# Designing an antibody Fv against a bacterial Trm112p-like protein

Our target is a bacterial Trm112p-like protein: MVNPELLKILVCPENKTPLHPAAPEVLDALNAEVVAGTLKNRAGDTVTDLIQEGLIREDGAVLYIVRDDIPVMLIEEAVPLAKDGSDC

Our starting Fv, with its heavy chain (HC) and light chain (LC) each numbered sequentially: VH: EVQLVESGGGLVQPGGSLRLSCVASGFTFSKSHMNWVRQAPGKGLEWLSYISAIFGNKYYADSVKGRFTISRDNAKNSMYLQMNSLRAEDTAVYYCVRFTYKKSGNIYALTSVSWGQGTLVTVSS VL: DIVMTQSPLSLPVTPGEPASISCRSSQSLLRNGLNYLDWYLQKPGQSPQLLIYLASKRYSGVPDRFSGSGSGTDFTLKISRVEAEDVGVYYCMQQYHLYTFGQGTRLEIK

In silico complex, binder last:
Amino acid sequence: MVNPELLKILVCPENKTPLHPAAPEVLDALNAEVVAGTLKNRAGDTVTDLIQEGLIREDGAVLYIVRDDIPVMLIEEAVPLAKDGSDC
Amino acid sequence: EVQLVESGGGLVQPGGSLRLSCVASGFTFSKSHMNWVRQAPGKGLEWLSYISAIFGNKYYADSVKGRFTISRDNAKNSMYLQMNSLRAEDTAVYYCVRFTYKKSGNIYALTSVSWGQGTLVTVSS
Amino acid sequence: DIVMTQSPLSLPVTPGEPASISCRSSQSLLRNGLNYLDWYLQKPGQSPQLLIYLASKRYSGVPDRFSGSGSGTDFTLKISRVEAEDVGVYYCMQQYHLYTFGQGTRLEIK
């Protein structure tokens, strides 16, 4: 679990807007794609580890993965959320 | 008591179009990724397409890419397959299919697959 | 798409004897120490049922005479002693990237 005090000050490194913890149903939907081998980060790499926690940007467009209670605040490792997959 | 009911199959000429529907009940549809699988008469299983839960990401087998479009309407607990440019080899029973995954420790494992009864599509002159 | 190739496609077996079905993928199915390969049985007139997941893990209620093995690109389903109720078509399916079924292996009692 990410430290609550850290959450208050964390912002997306791309647009400096706030983040909030992803709801369990969002994680379940993403993890179904992880096991199907279809979830990609913004670098185009397949996400292969189950997502235990994530931080969603206020606009709902991206998720930052949390590993071992540490947010991975790298723009290229973020998971895009805001589009249907028909554009691929 | 998961139920998946397909409809919209029938006879269609080559080059024609058909839209299949699947109505779901007995589970939270919006949280499930959903699939289409077909089986030609006397032949094996062929996965065709899936649409992801919540975000609606769509994926297709090469055999149908560009001709078939999967979609869903979560308010109606329904999934659709729009089939265009149909060919004789598309003749099959089409199944609506749900894969169910459960987390067990550090493993996210497939625990069941639910199948509809299927709807027959026949592509013939 | 990942291509799954099964052999044999037809497998007549005497009751009580072992059976073995091979499945080869066009690329490795290994990710994070797990092989994303499942085995299904479609009995006559029924929907497919899961037998083995992640190459070697037996699904709940599946008799222990069924076992899966292999890694990477080569996988095997074994039945230690075939029974009459085992008749049907066996499919391997990859779930490494999307889903692909093998062609199926029809197991028959001779």

Every structure and outcome here is a computed prediction, and no binding has been measured.

## Trial 1: LC N32L

We begin in CDR-L1 with LC N32L, which is predicted to be severely damaging. The asparagine hydrogen-bonds to target D49 and to the backbone of target T48. Leucine is similar in size, but its side chain cannot form hydrogen bonds, and the Fv no longer settles into a reliable pose. This spot probably needs a polar partner, so we keep the starting Fv as our working design.

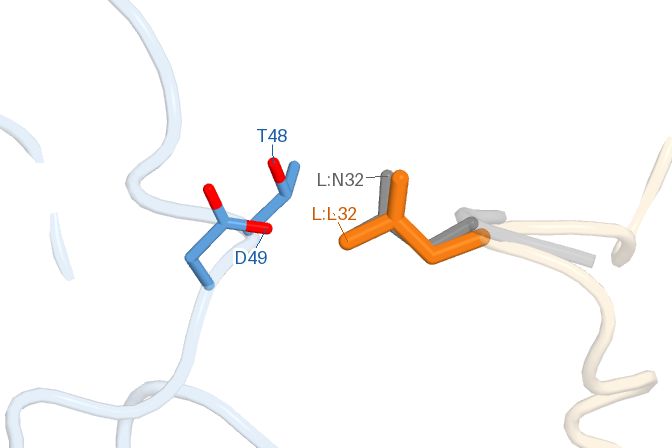
LC N32L beside target T48 and D49, with the old side chain in gray, the new one in orange and target residues in blue. These views use one predicted model apiece and draw its polar contacts as dashes; some don't hold up in repeat predictions, and the text doesn't count them.

## Trial 2: HC Y101N

HC Y101N, in CDR-H3, is predicted to be damaging. The tyrosine rests against target V35, whereas asparagine only grazes V35 and A32. A short, polar side chain seems a poor cover for these nonpolar residues. The tyrosine stays.

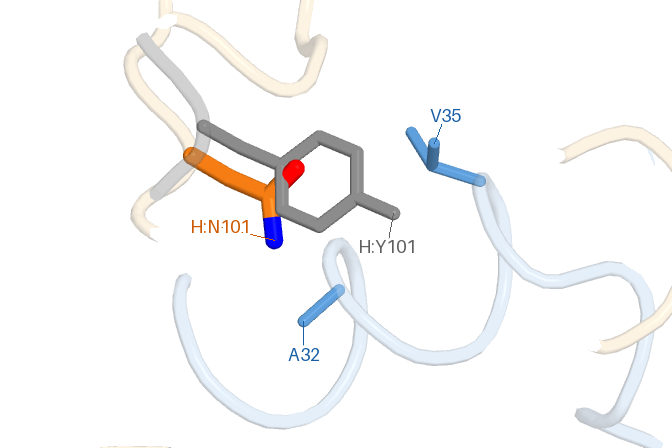
HC Y101N with target A32 and V35.

## Trial 3: HC I54L

In CDR-H2, HC I54L is predicted to be tolerated, with no real change. Isoleucine lies against target E25 and A29, and leucine keeps both while adding V26. Nearby, HC F55 reaches target A82, and HC K58 forms a salt bridge with target D87. Notice that extra contacts need not make a better design. We keep isoleucine.

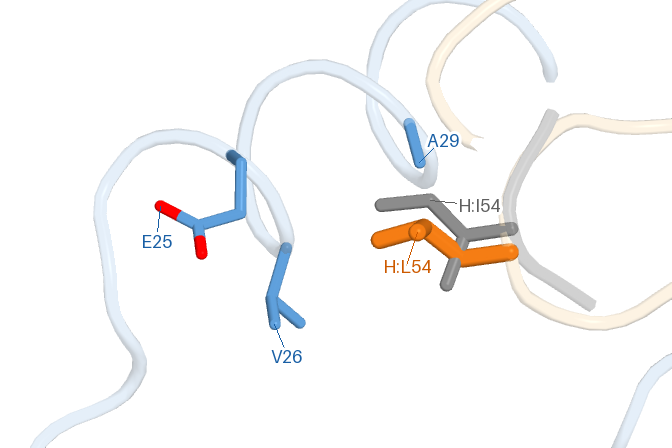
HC I54L with target E25, V26 and A29.

## Trial 4: HC A53Y

One residue back, HC A53Y is predicted to be highly damaging. The alanine only brushes target A29, yet with tyrosine there is no dependable model of the complex. My inference is that the ring has no room between the loop and the target helix. A residue can matter simply by being small, and alanine stays.

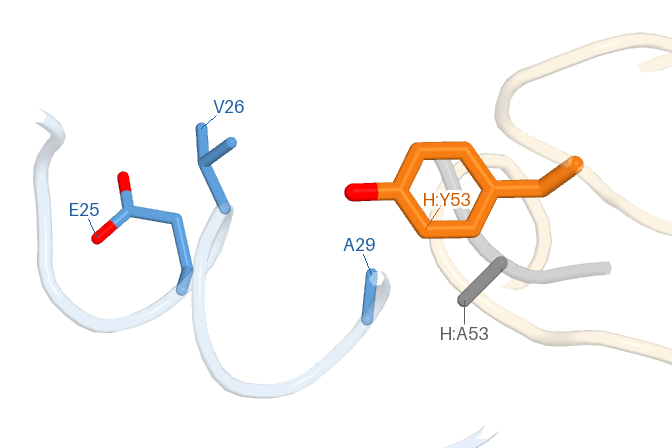
HC A53Y with target E25, V26 and A29.

## Trial 5: HC Y101S

HC Y101S is predicted to be very damaging, more so than asparagine at the same site. Serine removes the ring that lies on target V35, and no convincing pose remains. The smaller the replacement, it appears, the more of that valine goes uncovered. Again we keep tyrosine.

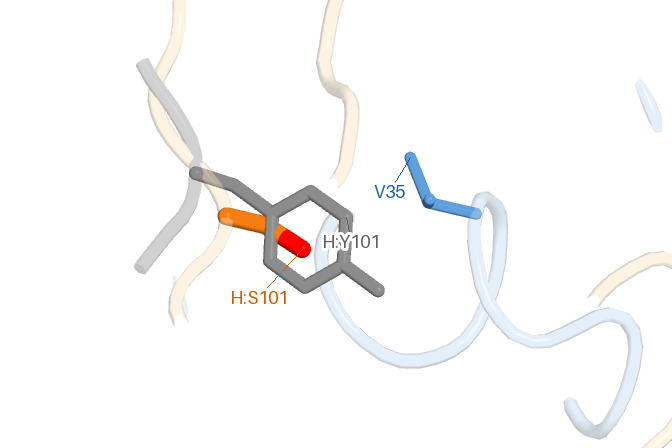
HC Y101S with target V35.

## Trial 6: LC R31G

Back in CDR-L1, LC R31G is also predicted to be severely damaging. The arginine hydrogen-bonds to the backbone of target V34 and V35 and leans on T48. Those valines sit near the end of a helix, where exposed carbonyls generally welcome a positively charged donor. Glycine offers no side chain and may loosen the loop too. The pose becomes uncertain, and we retain arginine.

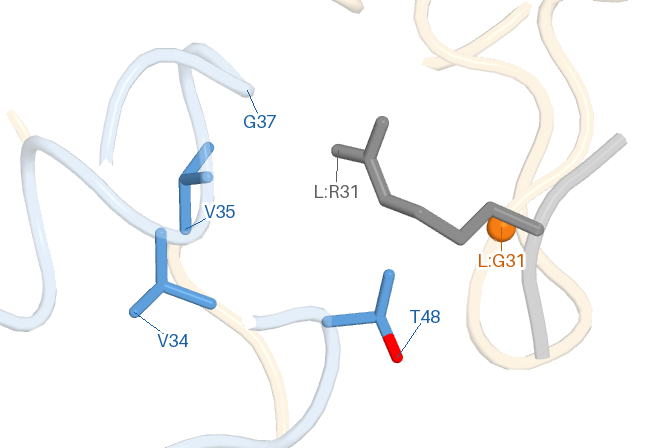
LC R31G with target V34, V35, G37 and T48.

## Trial 7: HC K58E

The charge reversal HC K58E, in CDR-H2, is predicted to be tolerated, leaving us about level. Neither lysine nor glutamate holds a steady contact with the target in this comparison, which may be why charge matters so little. Next door, HC Y59 gains a hydrogen bond to the backbone of target T38, without evident benefit. The working design is unchanged.

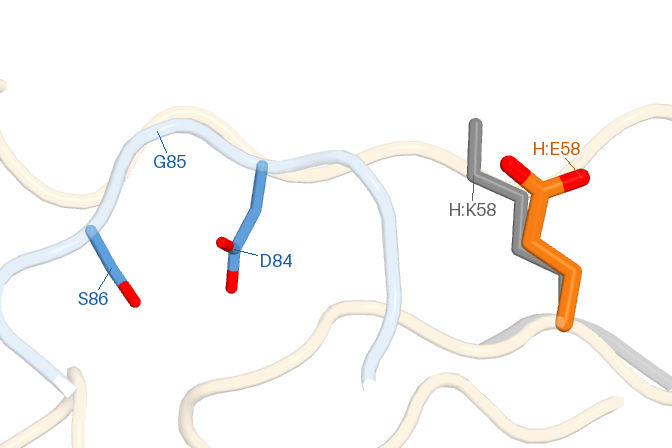
HC K58E with target D84, G85 and S86.

## Trial 8: LC Y96F

LC Y96F, in CDR-L3, is predicted to be tolerated and essentially neutral. Tyrosine skims target A36 and G37, and phenylalanine skims these and V35. The hydroxyl apparently does little at the interface, but removing it gains nothing, so we leave it.

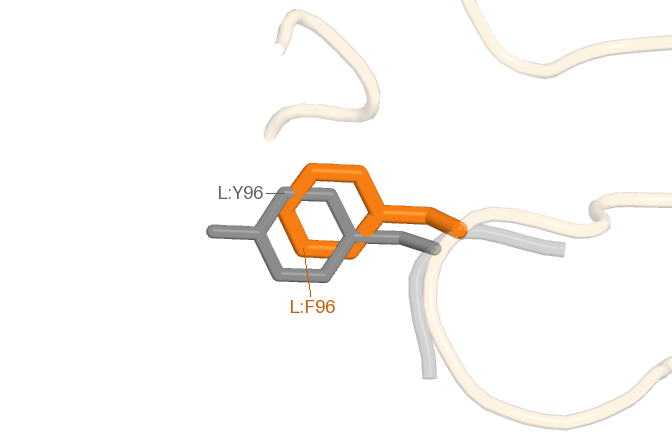
LC Y96F, with no target residue near enough to be drawn.

## Trial 9: HC Y108M

In CDR-H3, HC Y108M is predicted to be strongly advantageous. Tyrosine hydrogen-bonds to the backbone of target D28 and sits against N31, A32, V35 and L50. Methionine gives up that bond and the A32 contact, and nestles against D28, N31, V35 and L50. Elsewhere, HC Y50 now presses on target T38, and HC I54 on target V26.

Why would losing a hydrogen bond help? Perhaps a slim, flexible chain fits this surface better than a rigid ring and lets the rest of the Fv settle. HC Y108M enters the working design.

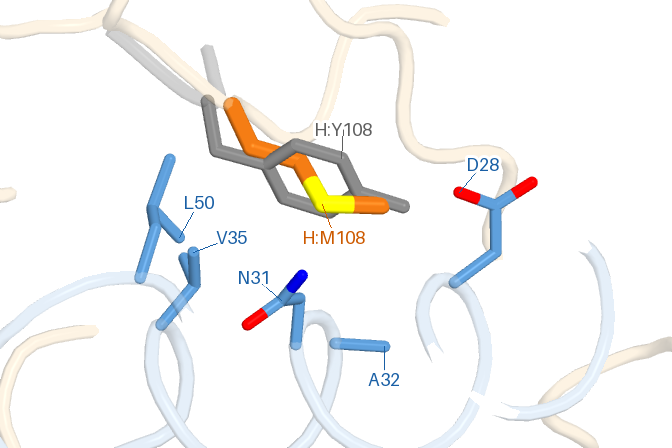
HC Y108M with target D28, N31, A32, V35 and L50.

## Trial 10: HC Y101L

On this new background, HC Y101L is predicted to be damaging. Tyrosine now covers both target A32 and V35, while leucine holds only A32. Being hydrophobic is apparently not enough. Taken with asparagine and serine, this suggests that the site needs the reach and breadth of the ring, which we keep.

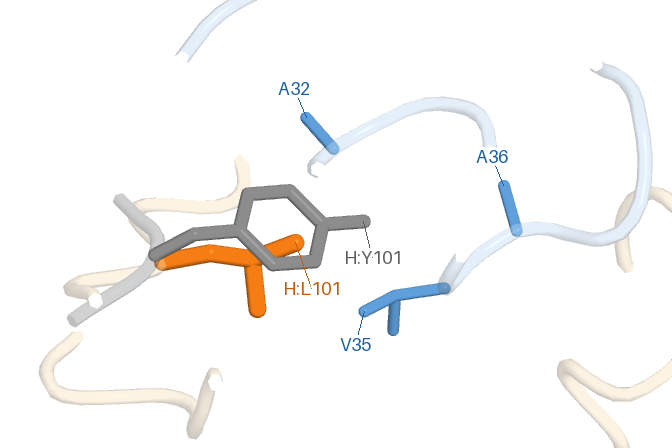
HC Y101L with target A32, V35 and A36.

## Trial 11: HC S30R

HC S30R, in CDR-H1, is predicted to be advantageous. Serine has no lasting contact with the target, but the long, positive arginine forms a salt bridge with target E25. The framework also engages the target's tail: HC R72 makes backbone hydrogen bonding with D87, and the backbone of HC N74 bonds to S86. HC Y50 loses its packing against target T38.

The salt bridge is the simplest explanation, though the tail may contribute. We carry HC S30R forward alongside HC Y108M.

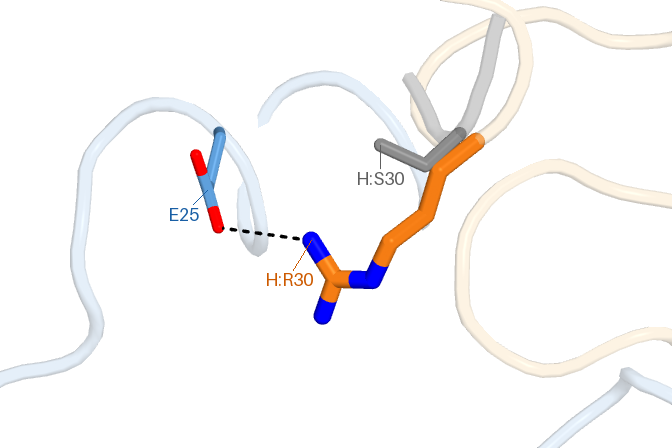
HC S30R with target E25.

## Trial 12: HC N106D

For HC N106D, in CDR-H3, the substitution is predicted to be tolerated, with little difference either way. Asparagine hydrogen-bonds to target Q52 in the working design, while aspartate makes only glancing contact with Q52 and L50. That bond looks dispensable, but with nothing gained we keep asparagine.

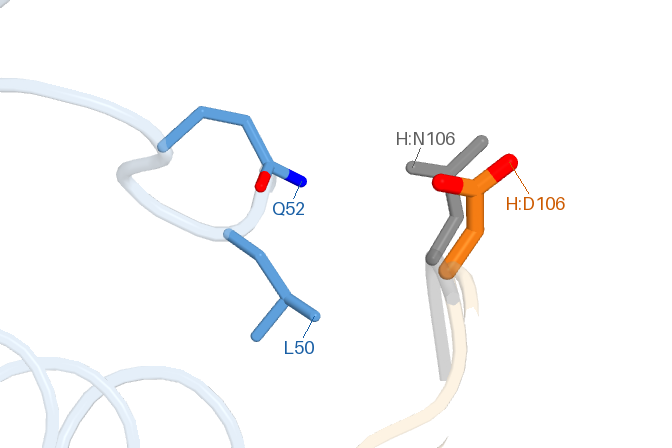
HC N106D with target L50 and Q52.

## Trial 13: HC F55L

Returning to CDR-H2, HC F55L is predicted to be heavily damaging. Phenylalanine sits in a hydrophobic cluster of target V26, L30, L81 and A82. Leucine keeps only L81 and shifts toward L39. HC I54 also loses target E25, while target D87 loses its backbone-to-backbone bond with HC R72 and the salt bridge it now has with HC K58. The ring probably anchors the whole loop, and it stays.

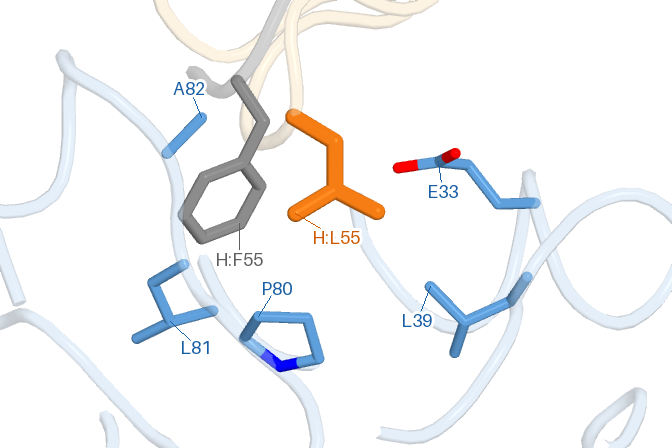
HC F55L with target E33, L39, P80, L81 and A82, with the old binder superimposed on the new pose.

## Trial 14: HC Y59P

HC Y59P, also in CDR-H2, is predicted to be severely damaging. Tyrosine hydrogen-bonds to target E33 and rests on T38, and with proline no trustworthy pose emerges. Proline removes that side chain and also constrains the backbone, so we cannot tell which matters more. We retain tyrosine.

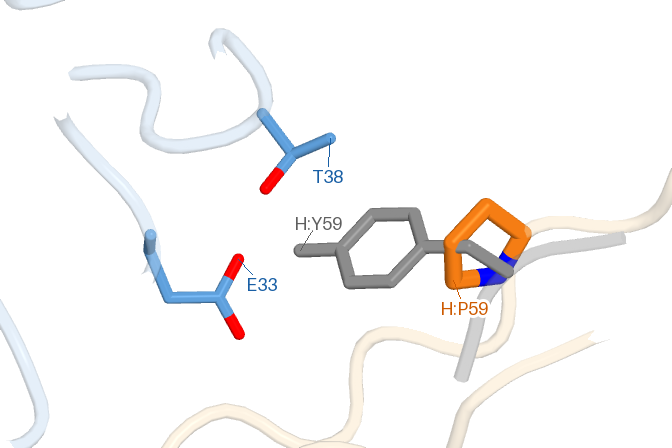
HC Y59P with target E33 and T38.

## Trial 15: HC G56T

In the same loop, HC G56T is predicted to be very damaging. Glycine lightly touches target G85, and threonine adds only a faint contact with D84. The visible losses are farther away, where target D87 parts from HC K58 and the HC R72 backbone. Threonine may crowd the tail, or resist a turn that glycine takes easily. Glycine remains.

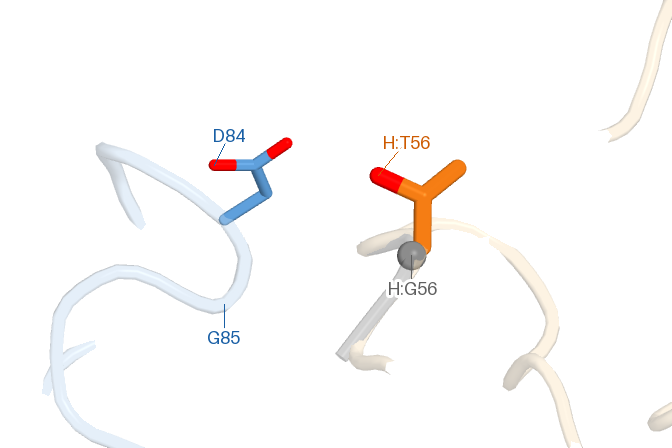
HC G56T with target D84 and G85.

## Trial 16: HC M108L

HC M108L is predicted to be damaging. Leucine keeps target N31, V35 and L50 but loses methionine's contact with D28. HC A53 gains packing on target A29, while a backbone hydrogen bond from HC R72 to target D87 disappears. Since methionine outdoes both tyrosine and leucine, I suspect that a long, unbranched shape is what suits this site. We stay with methionine.

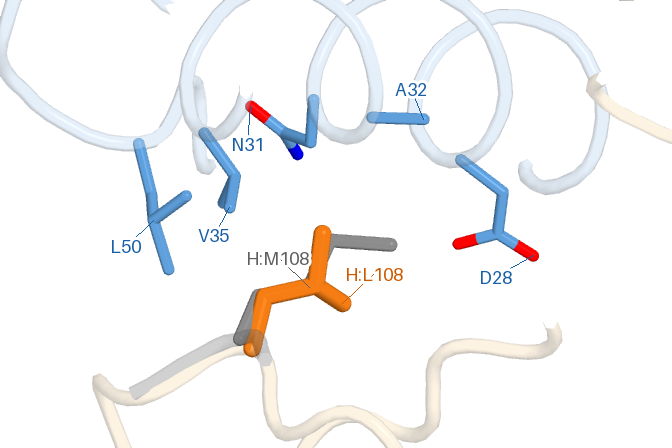
HC M108L with target D28, N31, A32, V35 and L50.

## Trial 17: HC N57Y

HC N57Y, in CDR-H2, is predicted to be highly damaging. Asparagine lies against target E33 and hydrogen-bonds to it. Tyrosine loses that bond but still touches E33, reaches A82 and bonds to the backbone of P80. HC Y50 and HC S52 also pick up contacts with target E33. However, HC R72 and HC N74 lose their backbone bonds to the target's tail. The larger ring may displace that tail, and we keep asparagine.

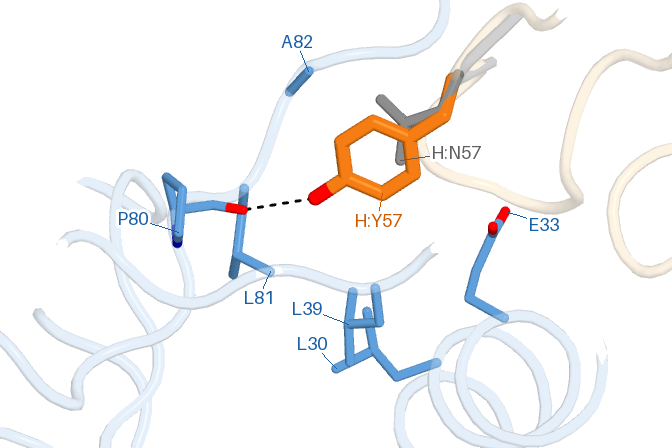
HC N57Y with target L30, E33, L39, P80, L81 and A82.

## The resulting design

Our best design carries HC S30R + HC Y108M. It is predicted to be far better than the starting Fv, and its interface is modelled with confidence.

Its sequence is: VH: EVQLVESGGGLVQPGGSLRLSCVASGFTFRKSHMNWVRQAPGKGLEWLSYISAIFGNKYYADSVKGRFTISRDNAKNSMYLQMNSLRAEDTAVYYCVRFTYKKSGNIMALTSVSWGQGTLVTVSS VL: DIVMTQSPLSLPVTPGEPASISCRSSQSLLRNGLNYLDWYLQKPGQSPQLLIYLASKRYSGVPDRFSGSGSGTDFTLKISRVEAEDVGVYYCMQQYHLYTFGQGTRLEIK

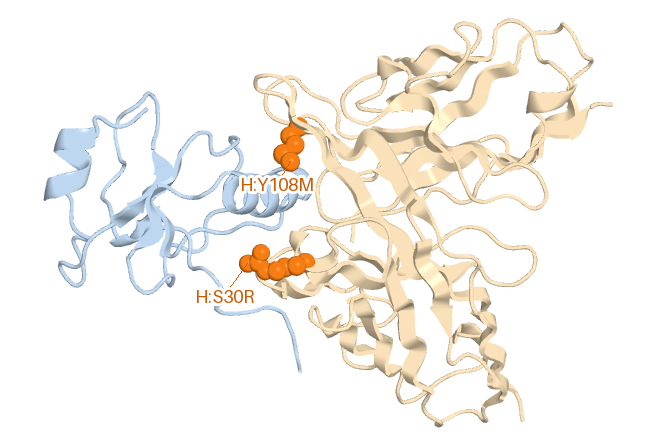
The whole final complex, with the target in pale blue, the binder in pale orange and the side chains that differ from the start as orange spheres.

## What this target wants

The predictions favor a binder that follows the target helix from E25 to A36 and grips the loops beside it. For packing, they favor aromatic rings at HC 55, against target V26, L30, L81 and A82, and at HC 101, over target A32 and V35. At HC 108, facing target D28, N31, V35 and L50, they prefer flexible methionine.

Around that packing, they favor well-placed polar groups: arginine at HC 30 for target E25, asparagine at HC 57 and tyrosine at HC 59 for target E33, arginine at LC 31 for the backbone at the helix end, and asparagine at LC 32 for target T48 and D49.

The substitutions tried at HC 54, HC 58, HC 106 and LC 96 make little predicted difference. The models argue against shrinking the key rings, stripping the polar side chains from CDR-L1, placing proline at HC 59, or adding bulk at HC 53, 56 or 57, where small residues appear to leave the target the room it needs.